# Editing a minibinder against thiamine diphosphokinase

The target is thiamine diphosphokinase from Legionellales.

Target sequence: MQNFLIIANGPFLNKKIISEAMIGKKIIVLDGAADKLLDYNIYPDVIIGDFDSISQTTKKYWGITENNSKEFYFGKNGVLIIYLDDQNTTDLLKAIHYCDVENANSIDIICATGGREDHTEAMKAALQTQYNPKRKIITHTCYQSLRFAKNETIEIRGEAGDYCGVIGINLGKCSSVGLKYELNNHAISTSNCLLGKSAKIIVNGEALVILPPQLLAQRISVC

Starting binder sequence: MDEDDRMRDFMDELRRDNFRDYPDADDFFDSLSDEDIEKIREYIERGEKREAFEYLERRADRLGLNSRDAKEMLVRLVFRLGDFYRDRR

The predicted pose of the binder on its target:
């Protein structure tokens, strides 16, 4: 069982958040994010993309070929290069598939928000479409985290006063124990917060759950 | 040798626990000679994943195993072997 971090091609989070997220993980980097790797001292296990927009310096350093004739190959420094040749999928979905083929225990995603809105919404859609009760996908942003939940009770953890919320999907509703504004079959809750260190969220249907910071660095870093 | 036997045991575990959905895995793993195992182990211990993958790819080609699923299997094998030798304590 492996734990994975996917570094997407949005604005990079603070170095402390990235460093903490990387601990104990196999690292997958998407497309144009590869141009930032050396500045952030990131040595990934996998780079996935079509590579049309990354610099020649990056291609040379990692051994990414100019002629994209192979879908899979090892570049330099032990990195696996995956060229995306399927027009019906995205780099993020390809990365999640790779994790699942490797029997992922957990999948964390960073640097997937704060840029283009279509990338942010595609990430949220991936959390929904790639939902699997056997393993969890969590996206970390600058100050909070998020996951998808379906017909389950989840426990959220944090500190008293931490903001959290729920967004029901397809008529999904949520109830709660441990929030300042307790939920009783509510579709949407924003600006809610933990009363103590944890709460239970009972999801009836589908929901996006906005979590307190799941990484210490999210609490102390400035984006 | 004992180290080659350890690699075969680990590969048998992978084959049983992780690779049973690959229809060609048994034929491929059965095709690997003791010399093949020794060569793959040496590449992996040196951190030479590209060389290990290319060696495995040439062996798979001899069996006509060049599908996308076969290449995915070989990539997974190289990573799992790399982790096995890195995680030795």
């Amino acid at each position: 069982m492996q734990n994975f971090l996917i570094i997407a091609n949005g604005p990079f989070l603070n170095k402390k958040i990235i460093s903490e997220a990387m601990i104990g993980k196999k690292i997958i980097v998407l497309d144009g994010a590869a141009d930032k790797l050396l500045d952030y001292n990131i040595y990934p296990d996998v780079i996935i993309g079509d590579f049309d927009s990354i610099s020649q310096t990056t291609k040379k350093y990692w051994g990414i070929t100019e002629n994209n004739s192979k879908e899979f190959y090892f570049g330099k420094n032990g990195v696996l290069i995956i060229y995306l040749d399927d027009q019906n999928t995205t780099d993020l979905l390809k990365a999640i598939h790779y994790c699942d083929v490797e029997n992922a225990n957990s999948i964390d995603i960073i640097c997937a928000t704060g840029g283009r809105e279509d990338h942010t919404e595609a990430m949220k859609a991936a959390l929904q479409t790639q939902y699997n009760p056997k393993r969890k996908i969590i996206t970390h942003t600058c100050y909070q985290s998020l996951r998808f939940a379906k017909n389950e009770t989840i426990e959220i953890r944090g500190e008293a006063g931490d903001y959290c919320g729920v967004i029901g999907i397809n008529l999904g509703k949520c109830s709660s124990v441990g929030l300042k504004y307790e939920l009783n079959n509510h579709a949407i809750s924003t600006s809610n917060c933990l009363l103590g260190k944890s709460a239970k969220i009972i999801v009836n249907g589908e929901a996006l759950v906005i979590l307190p910071p799941q990484l210490l660095a999210q609490r102390i870093s400035v984006c | 040798m004992d180290e080659d036997d350890r690699m075969r045991d680990f590969m048998d575990e992978l084959r049983r626990d992780n690779f049973r959905d690959y229809p060609d895995a048994d034929d491929f793993f059965d095709s690997l000679s003791d010399e093949d195992i020794e060569k793959i182990r040496e590449y992996i211990e040196r951190g030479e994943k590209r060389e290990a993958f290319e060696y495995l790819e040439r062996r798979a080609d001899r069996l006509g195993l060049n599908s996308r699923d076969a290449k995915e299997m070989l990539v997974r094998l190289v990573f799992r072997l790399g982790d096995f030798y890195r995680d030795r304590r």

Every structure and binding outcome here comes from prediction, not measurement.

## Mutant 1: Lys49Arg

With Lys49Arg, the binder is predicted to bind the target far more tightly. The starting design cannot be placed reliably, so Lys49, in the binder's fourth helix, has no contacts to compare. Arg49 lies against target Phe74 and Gly78 and hydrogen bonds to the Gly78 backbone. Its flat guanidinium group, rich in hydrogen bond donors, probably anchors this loop better than lysine's amine can. This mutant becomes the running best.

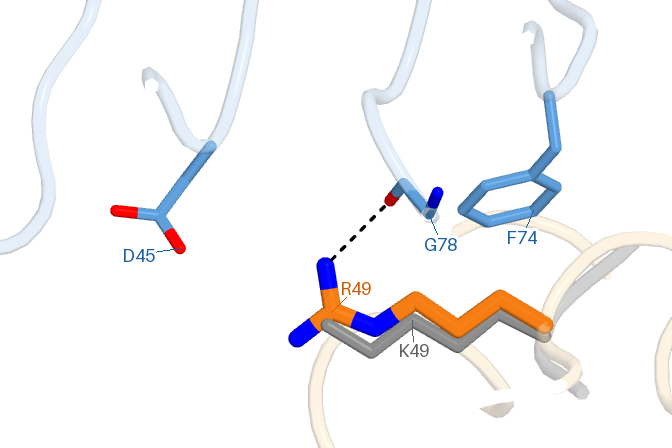
Lys49Arg near target Asp45, Phe74 and Gly78, with the old side chain gray, the new one orange and target residues blue. Here and below, any dashes link polar atoms that lie close in one sampled model; only those that persist from model to model count as bonds in the text.

## Mutant 2: Arg76Trp

Under Arg76Trp, predicted affinity drops sharply. Arg76, in the binder's fifth helix, forms a salt bridge with target Glu102 and hydrogen bonds to the backbone of target Val101. Tryptophan rests on target Tyr98, Val101 and Glu102 but keeps neither polar link. Binder Val75 also loses target Phe74, and binder Phe79 loses target Phe4 and Tyr98, suggesting that the bulky ring unsettles its neighbors. Arg76 stays.

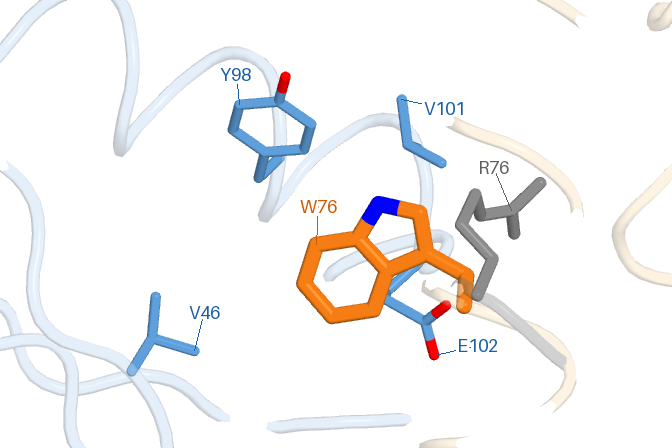
Arg76Trp with target Val46, Tyr98, Val101 and Glu102.

## Mutant 3: Arg86Trp

Our model estimates that Arg86Trp greatly diminishes binding. Late in the fifth helix, binder Arg86 pairs with target Asp45, despite the positive charge of target Lys26 nearby. With tryptophan, the binder's position becomes uncertain. A large neutral ring may be ill suited to this charged patch, and the edit is dropped.

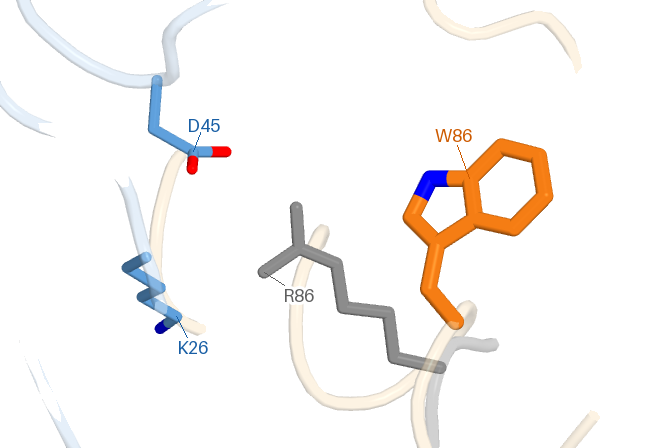
Arg86Trp, overlaid on the earlier design's pose, with target Lys26 and Asp45.

## Mutant 4: Arg86Met

With Arg86Met, the modelled binder holds the target much less tightly. Methionine is slim and flexible, yet it too gives up the salt bridge to target Asp45 and leaves no dependable complex. Bulk alone therefore seems an unlikely explanation, and the loss of a charged, polar tip fits both replacements. Arg86 is retained.

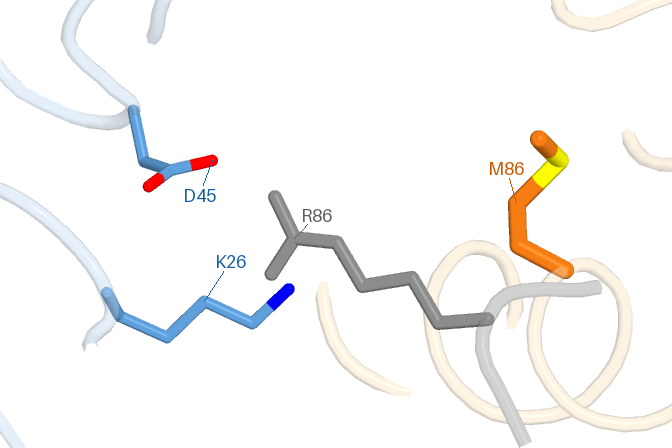
Arg86Met beside target Lys26 and Asp45.

## Mutant 5: Arg50His

Under Arg50His, computed affinity falls steeply. From the fourth helix, binder Arg50 lies against target Gly75 and hydrogen bonds to the backbone of target Phe74 and Gly75. The histidine mutant has no trustworthy placement. Shorter and mostly uncharged, histidine probably cannot reach the same backbone groups, and the running best is unchanged.

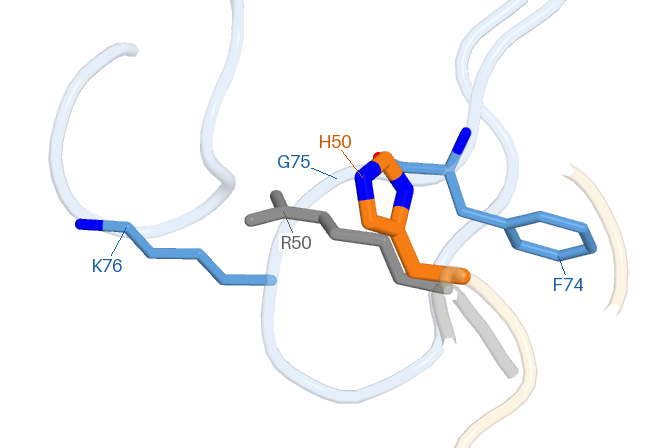
Arg50His with target Phe74, Gly75 and Lys76.

## Mutant 6: Val78Gln

Our model estimates that Val78Gln weakens binding severely. Binder Val78, in the fifth helix, makes a nonpolar contact with target Phe74, which sits on a strand. With glutamine, the binder no longer docks convincingly. A longer side chain ending in a polar amide is likely a poor partner for that ring, so valine stays.

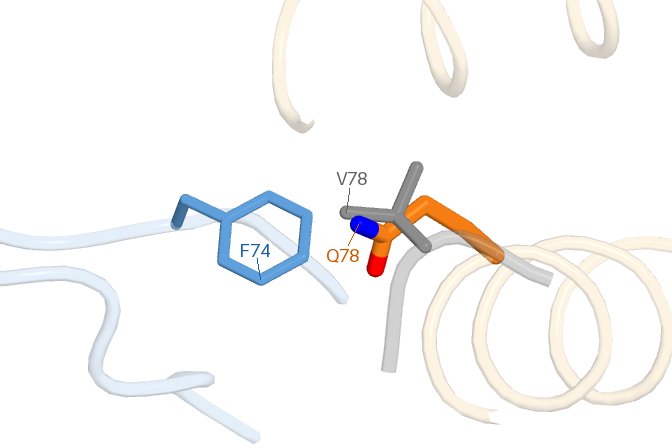
Val78Gln next to target Phe74.

## Mutant 7: Asp17Tyr

With Asp17Tyr, the binder is expected to bind far less tightly. Asp17, in the binder's first helix, only grazes target Asn103, yet tyrosine leaves the whole arrangement in doubt. So faint a contact does not explain the loss. The edit is discarded.

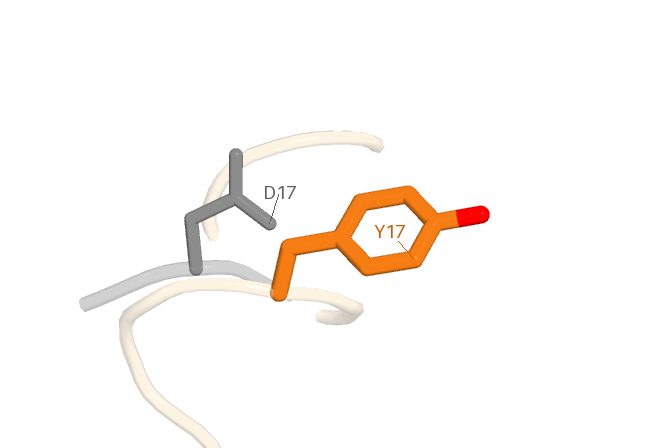
Asp17Tyr, with no target residue close enough to be drawn.

## Mutant 8: Arg80Glu

Under Arg80Glu, predicted affinity goes down by a wide margin. Binder Arg80, in the fifth helix, touches target Gln2 and forms a salt bridge with target Glu102, while lying near target Lys26. The mutant finds no clear binding mode. Reversing the charge probably turns attraction to Glu102 into repulsion, outweighing any relief near the lysine. Arg80 remains.

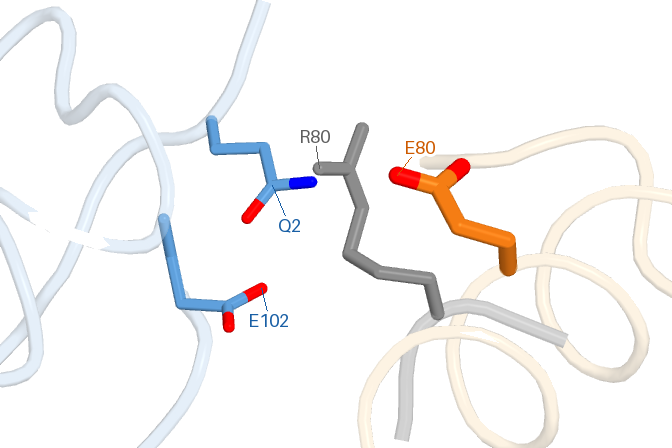
Arg80Glu with target Gln2 and Glu102.

## Mutant 9: Arg50Ser

Our model estimates that Arg50Ser sharply reduces binding, and the complex again becomes uncertain. Serine can donate a hydrogen bond, but it is probably too short to replace arginine's links to the backbone of target Phe74 and Gly75. Together with histidine, it suggests that reach, and perhaps positive charge, matters here. Arg50 is kept.

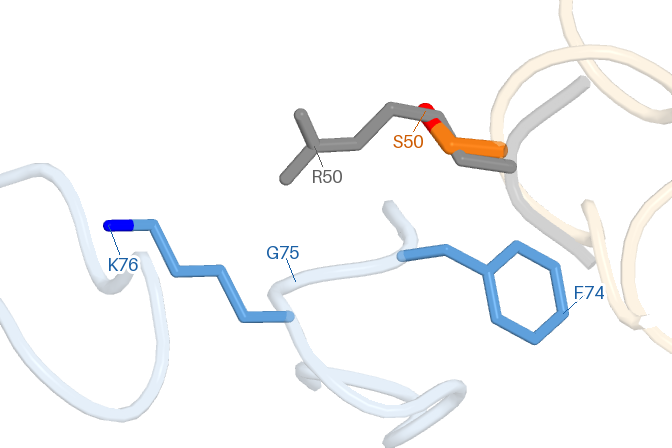
Arg50Ser near target Phe74, Gly75 and Lys76.

## Mutant 10: Asp17Ser

With Asp17Ser, predicted binding is much looser, and the binder cannot be placed with any certainty. A small replacement thus fares as poorly as a large one. Both remove a negative charge that might support the binder's own fold, but the marginal contact with target Asn103 explains neither result. Asp17 stays.

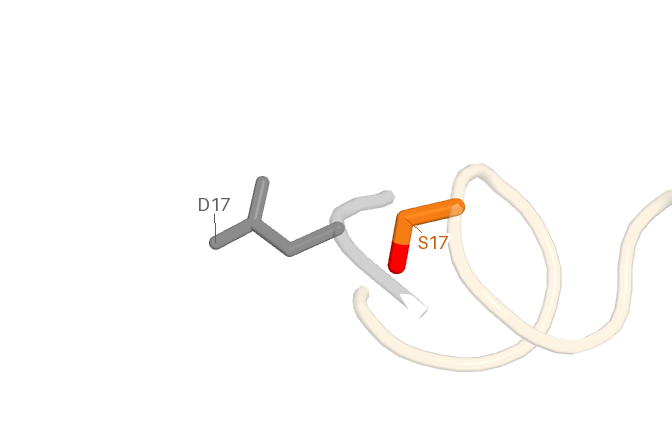
Asp17Ser, with no target residue near enough to appear.

## Mutant 11: Phe53Tyr

Under Phe53Tyr, modelled affinity plunges. Binder Phe53, in the fourth helix, rests against target Phe74. Tyrosine adds only a hydroxyl, yet no reliable complex emerges. That group may crowd the contact or be buried without a hydrogen bonding partner, a common cost in nonpolar surroundings. The edit is not carried forward.

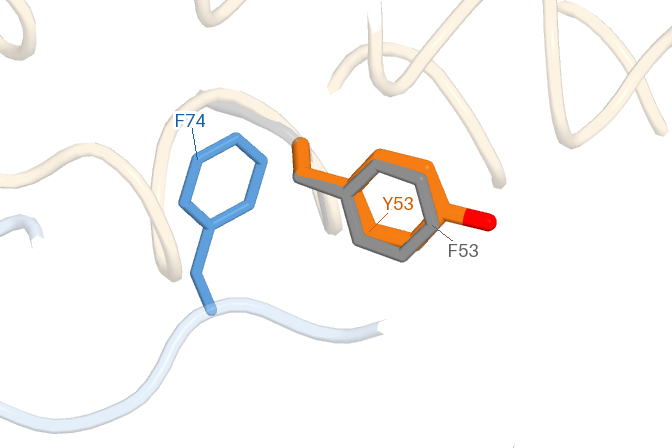
Phe53Tyr beside target Phe74.

## Mutant 12: Arg76His

Our model estimates that Arg76His boosts binding. Histidine gives up arginine's salt bridge to target Glu102 and its hydrogen bond to the target Val101 backbone. However, it hydrogen bonds to Glu102 and nestles against target Tyr98, Val101 and Glu102. Unlike tryptophan, it offers a ring while preserving a polar link, which may explain the gain.

The surrounding interface shifts too. Binder Asp17 gains a backbone hydrogen bond to target Asn103, binder Asn18 bonds to the target Val101 backbone, and binder Tyr22 meets Val101. Meanwhile, binder Phe79, Arg80 and Arg86 lose their links to target Val46, Gln2 and Asp45, respectively, so the Arg86 salt bridge appears dispensable in this setting. This mutant is the new running best.

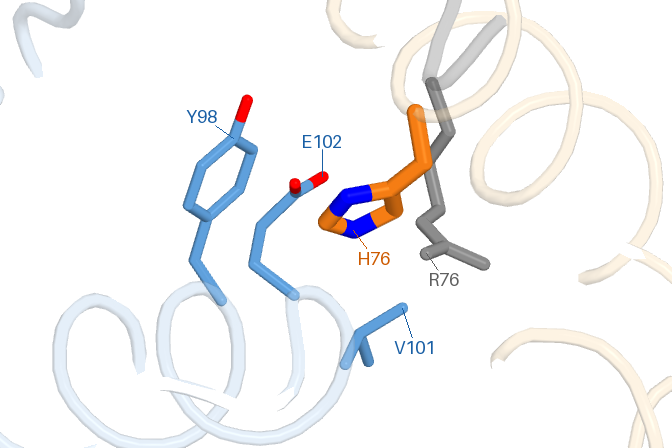
Arg76His with target Tyr98, Val101 and Glu102.

## Mutant 13: Glu72Thr

With Glu72Thr, the binder is predicted to grip the target much less tightly. Binder Glu72, in the fifth helix, lies along target Phe72 and hydrogen bonds to target His97. Threonine leaves the docking unresolved. Short, branched and less comfortable in a helix, it probably cannot span both partners. Glu72 is retained.

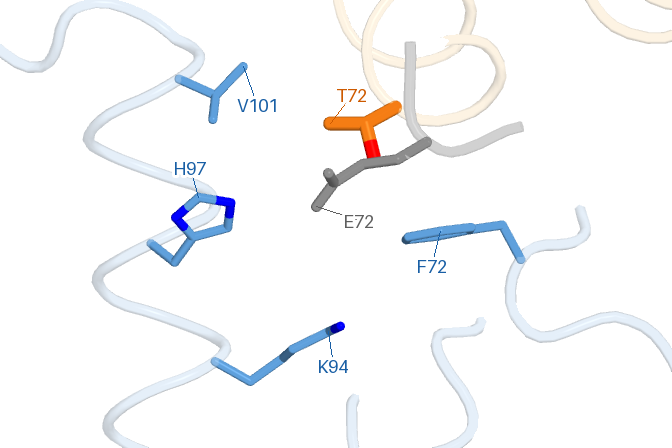
Glu72Thr among target Phe72, Lys94, His97 and Val101.

## Mutant 14: Glu57Asn

Under Glu57Asn, expected affinity falls a long way. Binder Glu57, in the fourth helix, forms a salt bridge with Lys70 on a target loop. Asparagine is shorter and neutral, and the mutant has no credible placement. Losing the charge pair is a plausible cause, and the running best stands.

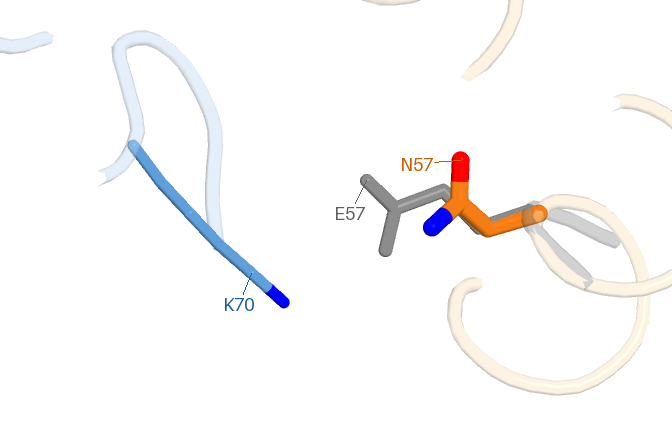
Glu57Asn, overlaid on the earlier design's pose, with target Lys70.

## Mutant 15: Phe79Arg

Our model estimates that Phe79Arg strengthens binding. In the running best, binder Phe79, on the fifth helix, sits against target Lys26, Asp45 and Glu102, charged company for a nonpolar ring. Arginine hydrogen bonds to target Gln2 and Tyr98 and forms a salt bridge with Glu102. These polar links seem to outweigh the like charge of nearby Lys26. The edit joins the running best.

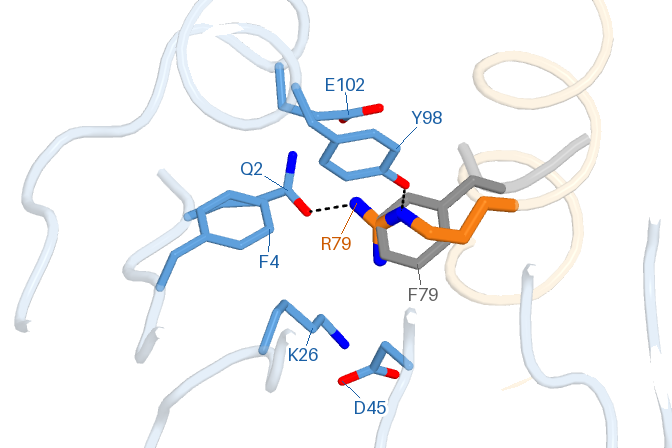
Phe79Arg among target Gln2, Phe4, Lys26, Asp45, Tyr98 and Glu102.

## Mutant 16: Lys71Gln

With Lys71Gln, the binder is predicted to bind about as tightly as the running best. Binder Lys71, in the fifth helix, just brushes target Phe72, while glutamine makes fuller contact. The salt bridge from binder Glu57 to target Lys70, absent in the running best, also returns. Extra contacts evidently need not bring a predicted gain, and Lys71 stays.

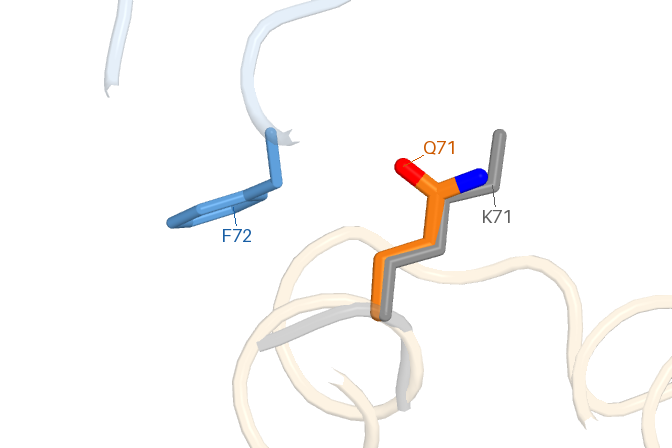
Lys71Gln next to target Phe72.

## Mutant 17: His76Tyr

Under His76Tyr, computed affinity drops heavily. Tyrosine still leans on target Tyr98 and Val101 but loses histidine's contact and hydrogen bond with target Glu102. A regained hydrogen bond from binder Arg50 to the target Phe74 backbone does not compensate. Arginine and histidine both make a polar link to Glu102, whereas tryptophan and tyrosine do not, so that link probably matters more than ring size. His76 is kept.

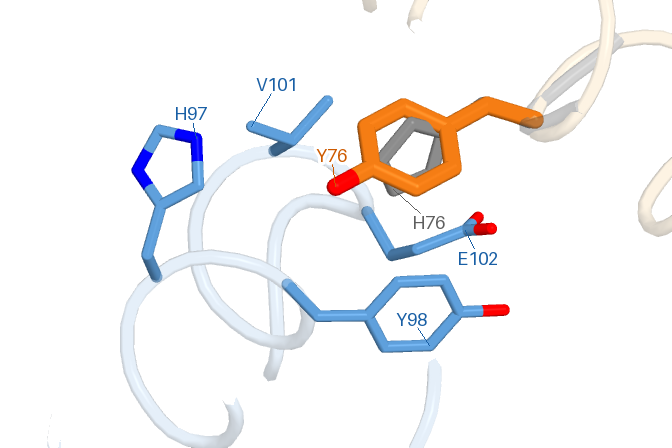
His76Tyr with target His97, Tyr98, Val101 and Glu102.

## Mutant 18: Val75Ala

Our model estimates that Val75Ala improves binding. Binder Val75, in the fifth helix, touches target Phe72, Phe74 and Leu80, and alanine keeps Phe72 and Leu80. Binder Arg79 now reaches target Phe74, binder Phe53 meets target Tyr73, and binder Glu57 pairs with target Lys70 again. The smaller, helix-friendly residue may let the surfaces settle together more closely. This mutant becomes the running best.

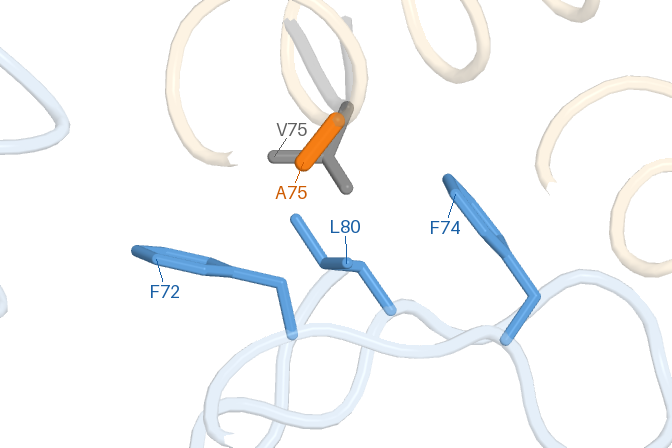
Val75Ala with target Phe72, Phe74 and Leu80.

## What this target wants from a binder

The best design overall carries Lys49Arg, Val75Ala, Arg76His and Phe79Arg. It is predicted to bind far better than the starting design, with a confidently modelled interface.

Final binder sequence: MDEDDRMRDFMDELRRDNFRDYPDADDFFDSLSDEDIEKIREYIERGERREAFEYLERRADRLGLNSRDAKEMLAHLVRRLGDFYRDRR

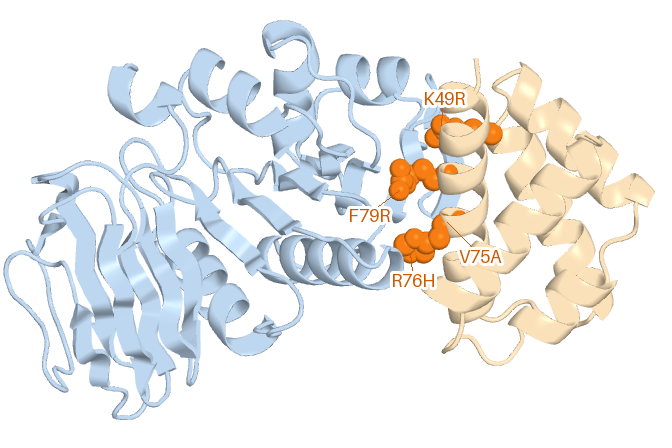
The whole final complex, with the target pale blue, the binder pale orange and side chains that differ from the start as orange spheres.

The predictions favor a snug, nonpolar fit over target Phe72, Tyr73, Phe74 and Leu80, supplied by the binder's fourth and fifth helices. That means a plain aromatic ring at binder position 53, a small side chain at 75 and a compact hydrophobic one at 78. Beside this patch, binder Arg49 covers target Phe74 and bonds to the Gly78 backbone.

Around target Tyr98, Val101 and Glu102, the predictions favor hydrogen bond donors and positive charge: histidine at binder position 76 and arginines at 79 and 80, all engaging Glu102. Long acidic side chains suit binder positions 57 and 72, which reach target Lys70 and His97. The final model also pairs binder Arg68 with target Glu71 and binder Asp83 with target Lys26, although neither position was varied.

The predictions argue against large aromatics at binder position 76, negative charge at 80, added polarity at 53 or 78, and short neutral residues at 57 or 72. They also favor keeping binder Asp17, Arg50 and Arg86, where every replacement tried fares far worse, even though the final contacts do little to explain why.